# Substitutions in a minibinder for an Asgard peroxiredoxin

The target is a thioredoxin-dependent peroxiredoxin from the Asgard group.

Target sequence: MSGGLQTGSKAPDFTLLEAPGKSITLSKELEKGPVVLVFYPADFSSTCQEELCTFRDAIATYNKLGANVFGISVDGIFSHAEFKKKNNLQFPLLSDWEKKTIHDYDIVLPDLAGMKEVAKRSVFVIGQDEVIKYAWVSDNPGKLPPFDKVKKAVEELSK

Starting binder: DEEEDRAEWEREFAEDMAKIAERMIKALAKLPDKSDEAREELEYWKTLLRIARERLAELDAAQ

Computed backbone of the complex, before any changes:
């Protein structure tokens, strides 16, 4: 219905900036443990703030399960720095500035109030074998992910 | 009621976009010796501010 890569697909690799001169490569992070990718349309949306603050409040739970959380949007690294500061986010926000990653994950929202090609709100839980274990993708930028199902998917990986 | 919810969400989104764009433009303009990334982001926010204002004007005209 909403598109996006499905459970069982190999997660496309990426190297994206977290901050000036600091990048994150998915395949290297997967060597450390499972990864939760939280794609969102834009930093300045109240829905995006609510979503990321919910992951912030649960971050200790995800870390105890061995999973690292990364937010991803097409916004620049300076916008991400302000967004992290405003909301006291303690997990990295990655800049898909060139928009390659949203195309690779098949989650392009073509137009959002005049912004062209932003990320559909989505969550991917990826195992250390680089396979997508859980995928949720929404065409509705106002719809929050099912947080309990995301947590459950990570729990299943930690056994 | 989804149509009403969509219109209200789009207005809120455009208002938020304008506010943060104004703040980001001021913050980025103050940086000395801007990197290429900072210059690109500054122009991006100027574009977003224009888009947000146009969208808000469209929404106001539809009233």
């Amino acid at each position: 219905m909403s598109g996006g890569l499905q459970t069982g697909s190999k997660a496309p690799d990426f190297t994206l900036l977290e901050a000036p001169g600091k990048s994150i490569t998915l395949s290297k992070e997967l060597e450390k443990g499972p990864v939760v990718l939280v794609f969102y349309p834009a930093d300045f949306s109240s829905t995006c703030q609510e979503e990321l603050c919910t992951f912030r409040d649960a971050i200790a739970t995800y870390n105890k399960l061995g999973a690292n959380v990364f937010g991803i949007s097409v916004d620049g690294i300076f916008s991400h720095a302000e967004f992290k500061k405003k909301n006291n986010l303690q997990f990295p926000l990655l800049s898909d500035w060139e928009k390659k990653t949203i195309h690779d994950y098949d989650i392009v929202l073509p137009d959002l109030a005049g912004m062209k090609e932003v990320a559909k709100r989505s969550v991917f839980v990826i195992g250390q074998d680089e396979v997508i274990k859980y995928a949720w993708v929404s065409d509705n930028p106002g719809k929050l992910p099912p947080f309990d199902k995301v947590k459950k998917a990570v729990e299943e990986l930690s056994k | 009621d989804e149509e009403e919810d969509r219109a209200e969400w789009e207005r809120e989104f455009a208002e938020d976009m304008a506010k943060i764009a104004e703040r980001m433009i001021k913050a980025l303009a103050k940086l000395p010796d801007k990197s290429d990334e900072a210059r690109e982001e500054l122009e991006y926010w100027k574009t977003l501010l224009r888009i947000a204002r146009e969208r808000l004007a469209e929404l106001d005209a539809a009233q």

Every structure and effect described here is a computed prediction, not a measurement.

## The two binder helices

Q: Binder E37, in helix 2, only grazes target F78. What's the likely effect of E to M at position 37?

A: Likely a gain in binding, so this mutant becomes the running best. M37 rests against target L17 and I77, nonpolar neighbors that probably suit methionine better than a charged side chain.

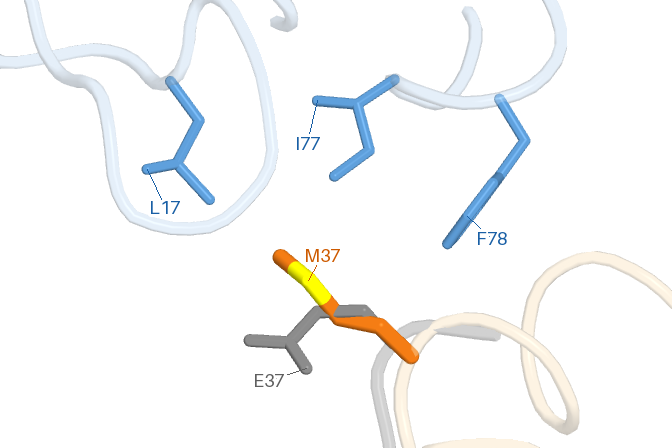
E to M at position 37 near target L17, I77 and F78, with the old side chain gray, the new orange and target residues blue. In every panel, a dashed line is a polar contact in that particular model; the text goes by what most predictions agree on, which may be fewer bonds.

Q: Binder F13, in helix 1, nestles among target A42, F44, S45, L112, A113 and M115. Which way does F to Y at position 13 move binding?

A: Downward, in the prediction, and no reliable pose emerges. This largely nonpolar pocket may have no room or partner for the added hydroxyl.

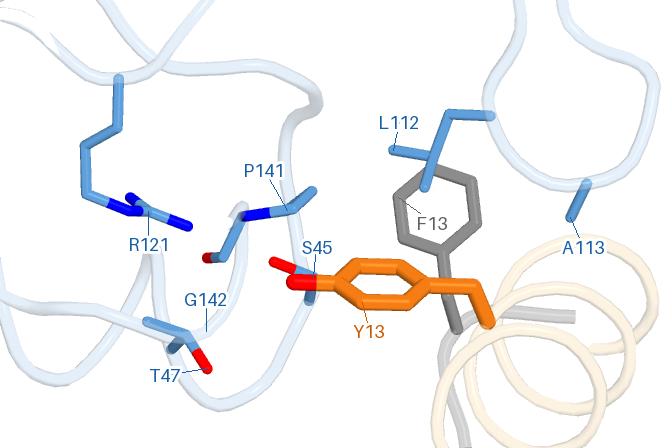
F to Y at position 13 near target S45, L112 and A113.

Q: Binder Y44, in helix 2, lies against target W97. Predict the consequence of Y to A at position 44 for target engagement.

A: Probably no change, and Y44 stays. Alanine still reaches W97, suggesting that the ring adds little.

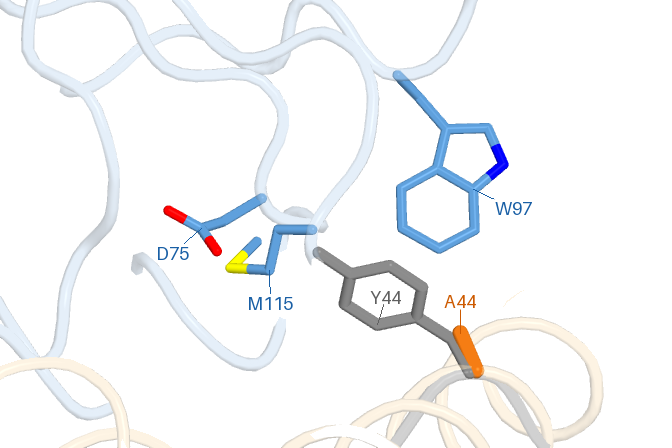
Y to A at position 44 near target D75, W97 and M115.

Q: In helix 1, binder I20 contacts target F44, while binder M24 contacts F78, S79 and E82. What's the likely effect of I to K at position 20 with M to N at position 24?

A: Likely a loss in binding. K20 keeps F44 and forms a salt bridge with target E82, but N24 merely brushes S79. The lost methionine packing may outweigh the new charge pair, though neither substitution is tested alone.

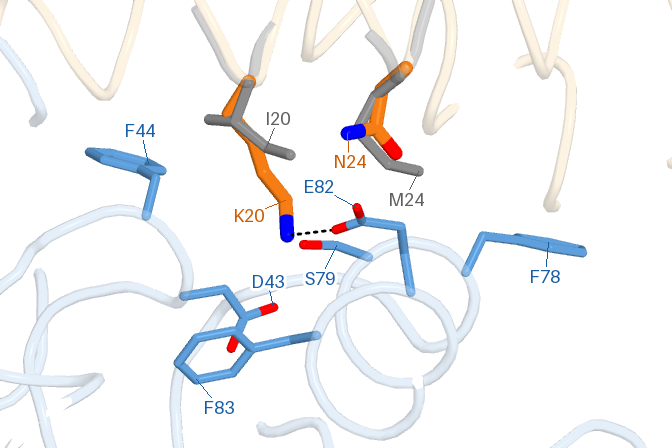
I to K at position 20 and M to N at position 24 near target F44, F78, S79 and E82.

## The binder's loop and the early turns of helix 1

Q: Binder S35, in the loop, grazes target F78. Binder E41, in helix 2, contacts target G76, F78 and W97 and hydrogen-bonds to the backbone of F78 and S79. Which way does binding move with S to Y at position 35 and E to D at position 41?

A: Sharply downward, as modelled, with no dependable pose. Aspartate may be too short to reach the backbone, or tyrosine may crowd the loop.

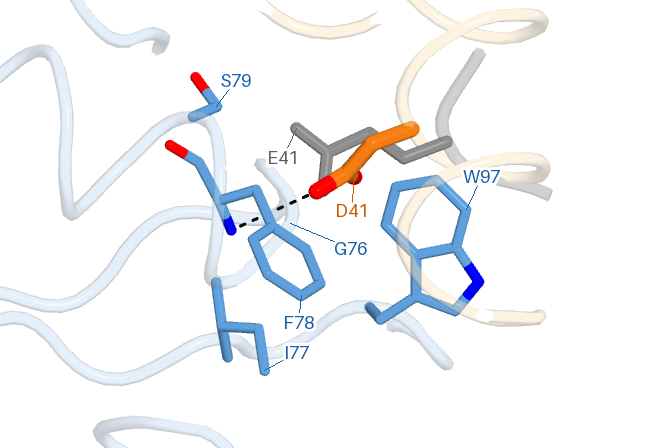
E to D at position 41 near target G76, F78, S79 and W97.

Q: Binder R6 skims target D111, L112, D139 and P141, and binder E10 skims A113. Predict engagement after R to G at position 6 and E to K at position 10.

A: Probably weaker. Neither new residue holds a contact, and the hydrogen bonds from binder W9 to target T47 and binder E12 to target S46 disappear. Glycine may loosen this end of helix 1, though lysine could also contribute.

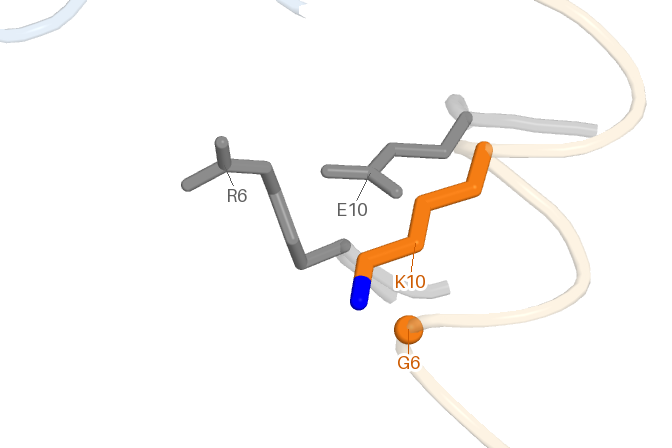
R to G at position 6 and E to K at position 10, with the old binder overlaid on the new pose and no target residue in range.

Q: Binder D16, in helix 1, touches target F44 and hydrogen-bonds to the backbone of target S46. What's the likely effect of D to W at position 16?

A: Likely a loss in binding, and the pose becomes uncertain. Tryptophan is much bulkier and cannot accept a hydrogen bond as a carboxylate does, which may explain it.

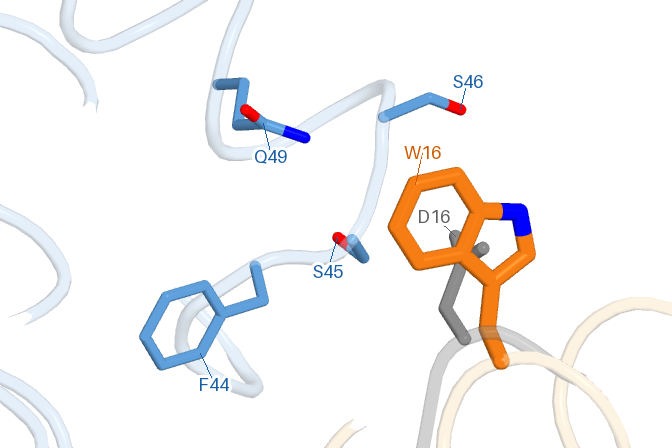
D to W at position 16 near target F44, S45 and S46.

Q: Binder D1, at the chain's tip, and P32, at the end of helix 1, make no lasting target contact. Which way does binding move with D to N at position 1 and P to A at position 32?

A: Upward, in the prediction, and this mutant is the new running best. Neither new residue holds a target contact, and binder M37 loses target L17, so contacts do not explain the gain. Alanine may steady the helix.

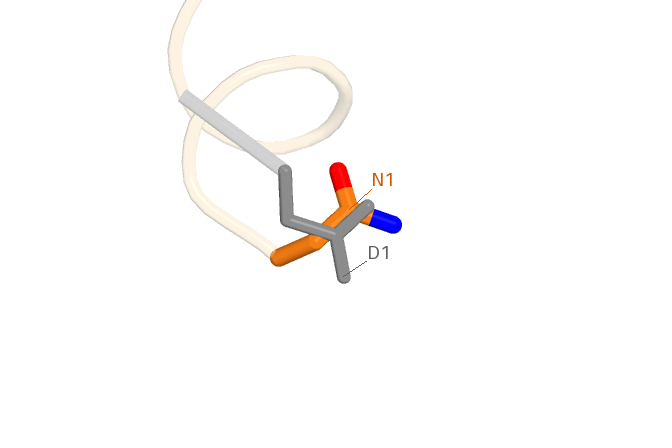
D to N at position 1, with no target residue in range.

## Around target A113 and M115

Q: Binder F13 occupies the pocket between target F44 and L112, and binder L28, late in helix 1, leans on target F78. Predict engagement after F to W at position 13 and L to V at position 28.

A: Probably weaker. The pose shifts: W13 hydrogen-bonds to the backbone of target D43 and keeps S45, A113 and M115, but loses A42, F44 and L112. V28 no longer holds F78. One side chain may be too large and the other too short.

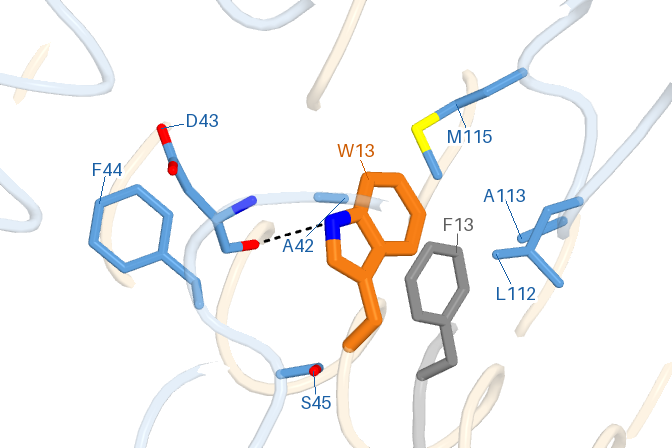
F to W at position 13 near target D43, F44, A113 and M115.

Q: Binder E12 now only brushes target S46, and binder L48, in helix 2, meets target M115. What's the likely effect of E to F at position 12 with L to D at position 48?

A: Likely a loss in binding. F12 lies against S46, and D48 still meets M115. Placing a charge against methionine is plausibly costly, although the ring beside polar S46 may share the blame.

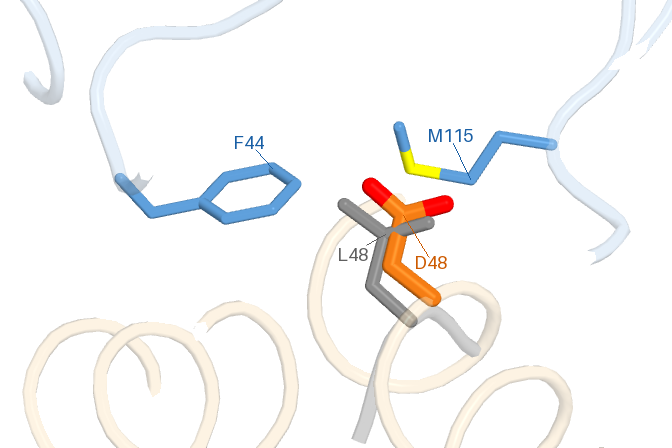
L to D at position 48 near target F44 and M115.

Q: Binder F13 sits in its pocket, and binder I51, in helix 2, covers target G114. Which way does binding move with F to I at position 13 and I to L at position 51?

A: Downward, as computed. I13 retains only target F44 and A113, and L51 scarcely reaches G114. Isoleucine probably underfills the pocket, though the two effects cannot be separated.

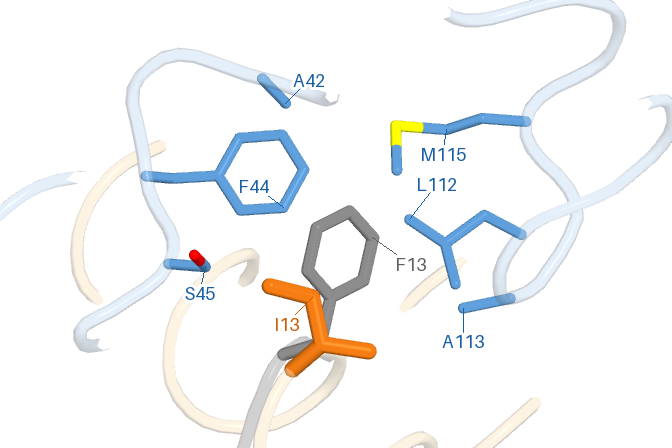
F to I at position 13 near target A42, F44, L112 and A113.

## The target's aromatic surface

Q: Binder L28 leans on target F78. Predict the consequence of L to F at position 28 for target engagement.

A: Probably much weaker engagement, with no trustworthy pose. The space beside F78 may be too tight for a rigid ring.

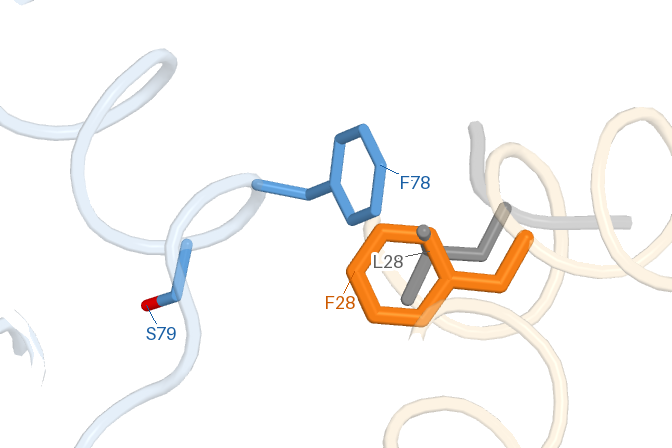
L to F at position 28 near target F78 and S79.

Q: Binder E12 brushes target S46, and binder Y44 lies against target W97. What's the likely effect of E to K at position 12 with Y to M at position 44?

A: Likely no real change, so the running best stands. K12 makes no lasting contact, M44 keeps W97, and binder E40 lets go of W97. Both substituted positions appear fairly tolerant.

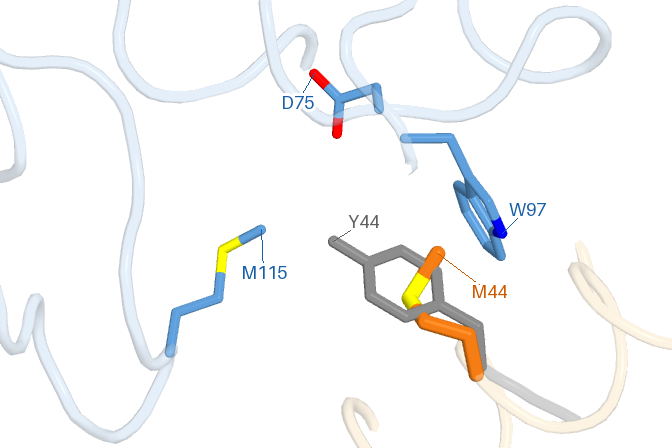
Y to M at position 44 near target D75, W97 and M115.

Q: With binder Y44 still against target W97, which way does Y to N at position 44 move binding?

A: Neither way, in the prediction, and tyrosine remains. N44 also touches W97. Small, nonpolar and polar replacements fare alike, so this contact seems to need no particular chemistry.

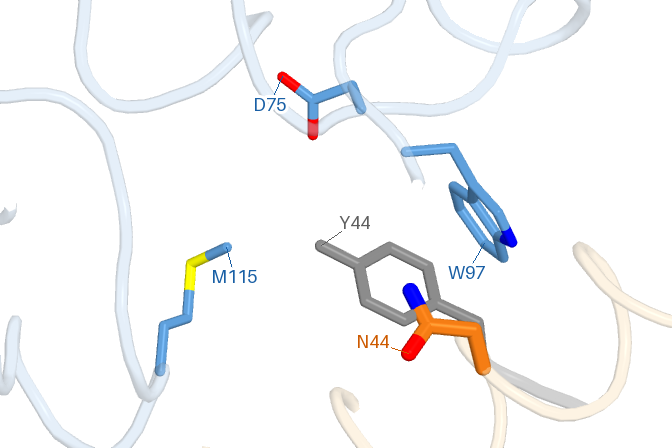
Y to N at position 44 near target D75, W97 and M115.

Q: Binder M24 spans target F78, S79 and E82. Predict engagement after M to W at position 24.

A: Probably much weaker. W24 hydrogen-bonds to S79 and reaches target F83, but gives up F78, while binder E40 loses target W97. The large ring may disturb how both helices sit, despite its new contacts.

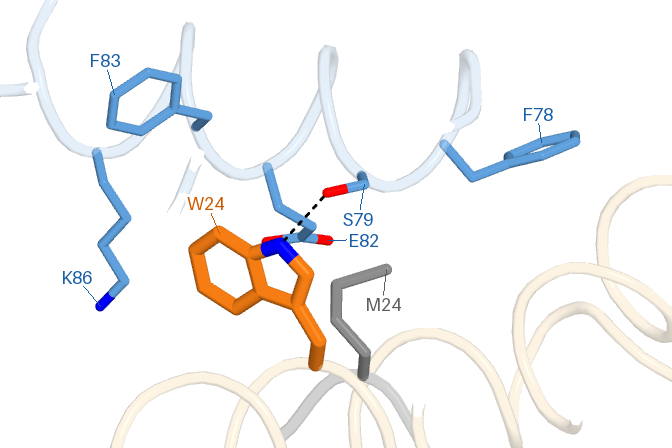
M to W at position 24 near target F78, S79, E82 and F83.

Q: Binder E10 has no stable contact, and binder I20 touches target F44. What's the likely effect of E to I at position 10 with I to Q at position 20?

A: Likely a large gain in binding, making this mutant the running best. I10 lightly touches target L112 and A113, and Q20 keeps F44. Isoleucine may suit that nonpolar rim, and glutamine the polar surroundings of F44, but such small contact changes explain little, and neither substitution can be credited alone.

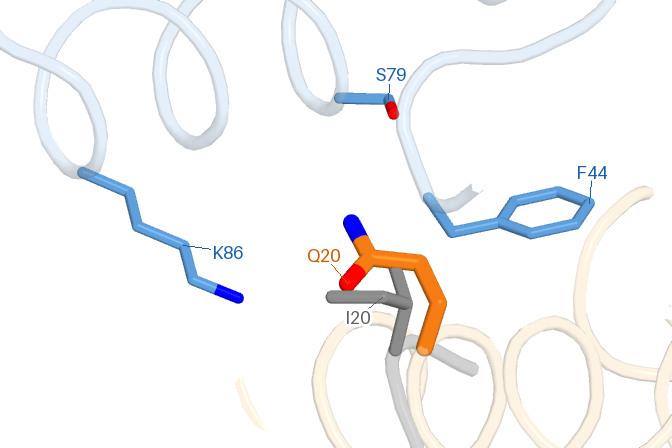
I to Q at position 20 near target F44, S79 and K86.

Q: Binder E2 holds no target contact, while binder E40, in helix 2, rests on target W97 and hydrogen-bonds to it. Which way does binding move with E to N at position 2 and E to A at position 40?

A: No shift is predicted, and both glutamates stay. N2 remains free of the target and A40 only skims W97, so the hydrogen bond appears dispensable.

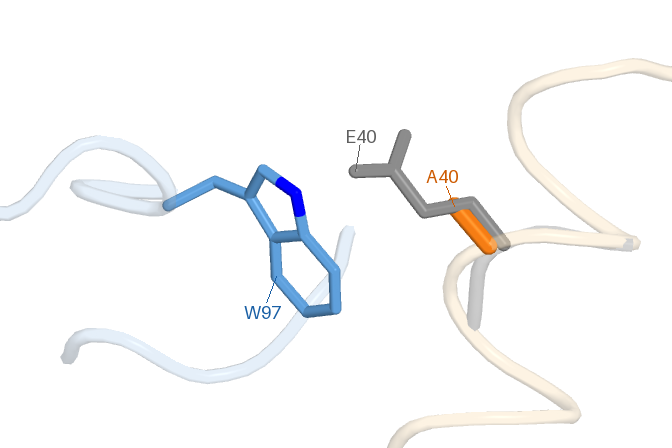
E to A at position 40 near target W97.

Q: In helix 2, binder M37 contacts target I77 and F78, and binder A38 contacts F78. Predict engagement after M to W at position 37 and A to F at position 38.

A: Probably much weaker. W37 trades F78 for target G76 and W97 while keeping I77, and F38 still meets F78. Either ring, or both, may overcrowd this spot.

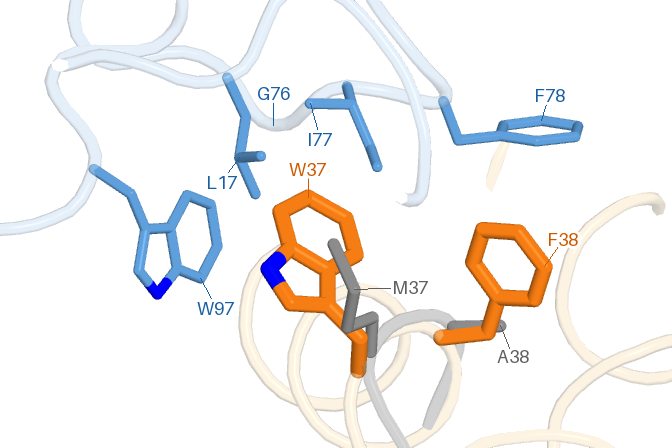
M to W at position 37 and A to F at position 38 near target G76, I77, F78 and W97.

## What the target asks of a binder

The best design overall carries D to N at position 1, E to I at position 10, I to Q at position 20, P to A at position 32 and E to M at position 37. It is predicted to bind far better than the start, with a confidently modelled interface.

Final binder: NEEEDRAEWIREFAEDMAKQAERMIKALAKLADKSDMAREELEYWKTLLRIARERLAELDAAQ

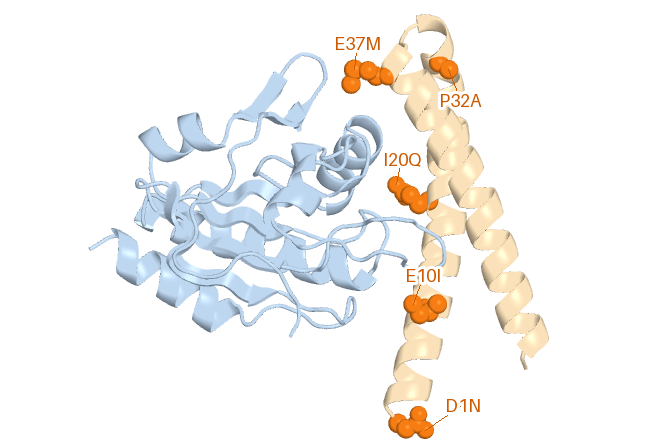
The final complex, with the target pale blue, the binder pale orange and side chains that differ from the start as orange spheres.

The predictions favor phenylalanine at binder position 13, in the pocket between target F44 and L112. Around target F78 they favor flexible nonpolar side chains: binder M24, L28 and M37. They also favor keeping binder D16 and E41, whose carboxylates can reach the target backbone, and L48 against target M115, although the evidence for E41 and L48 comes from paired substitutions. Binder I10 with Q20, and N1 with A32, are favored as pairs.

Binder W9, M17, R23 and W45 also contact the target but go untested, while positions 40 and 44, beside target W97, look permissive. The predictions argue against replacing binder F13, stripping the packing at positions 24 and 28, and above all adding bulky rings around target F78.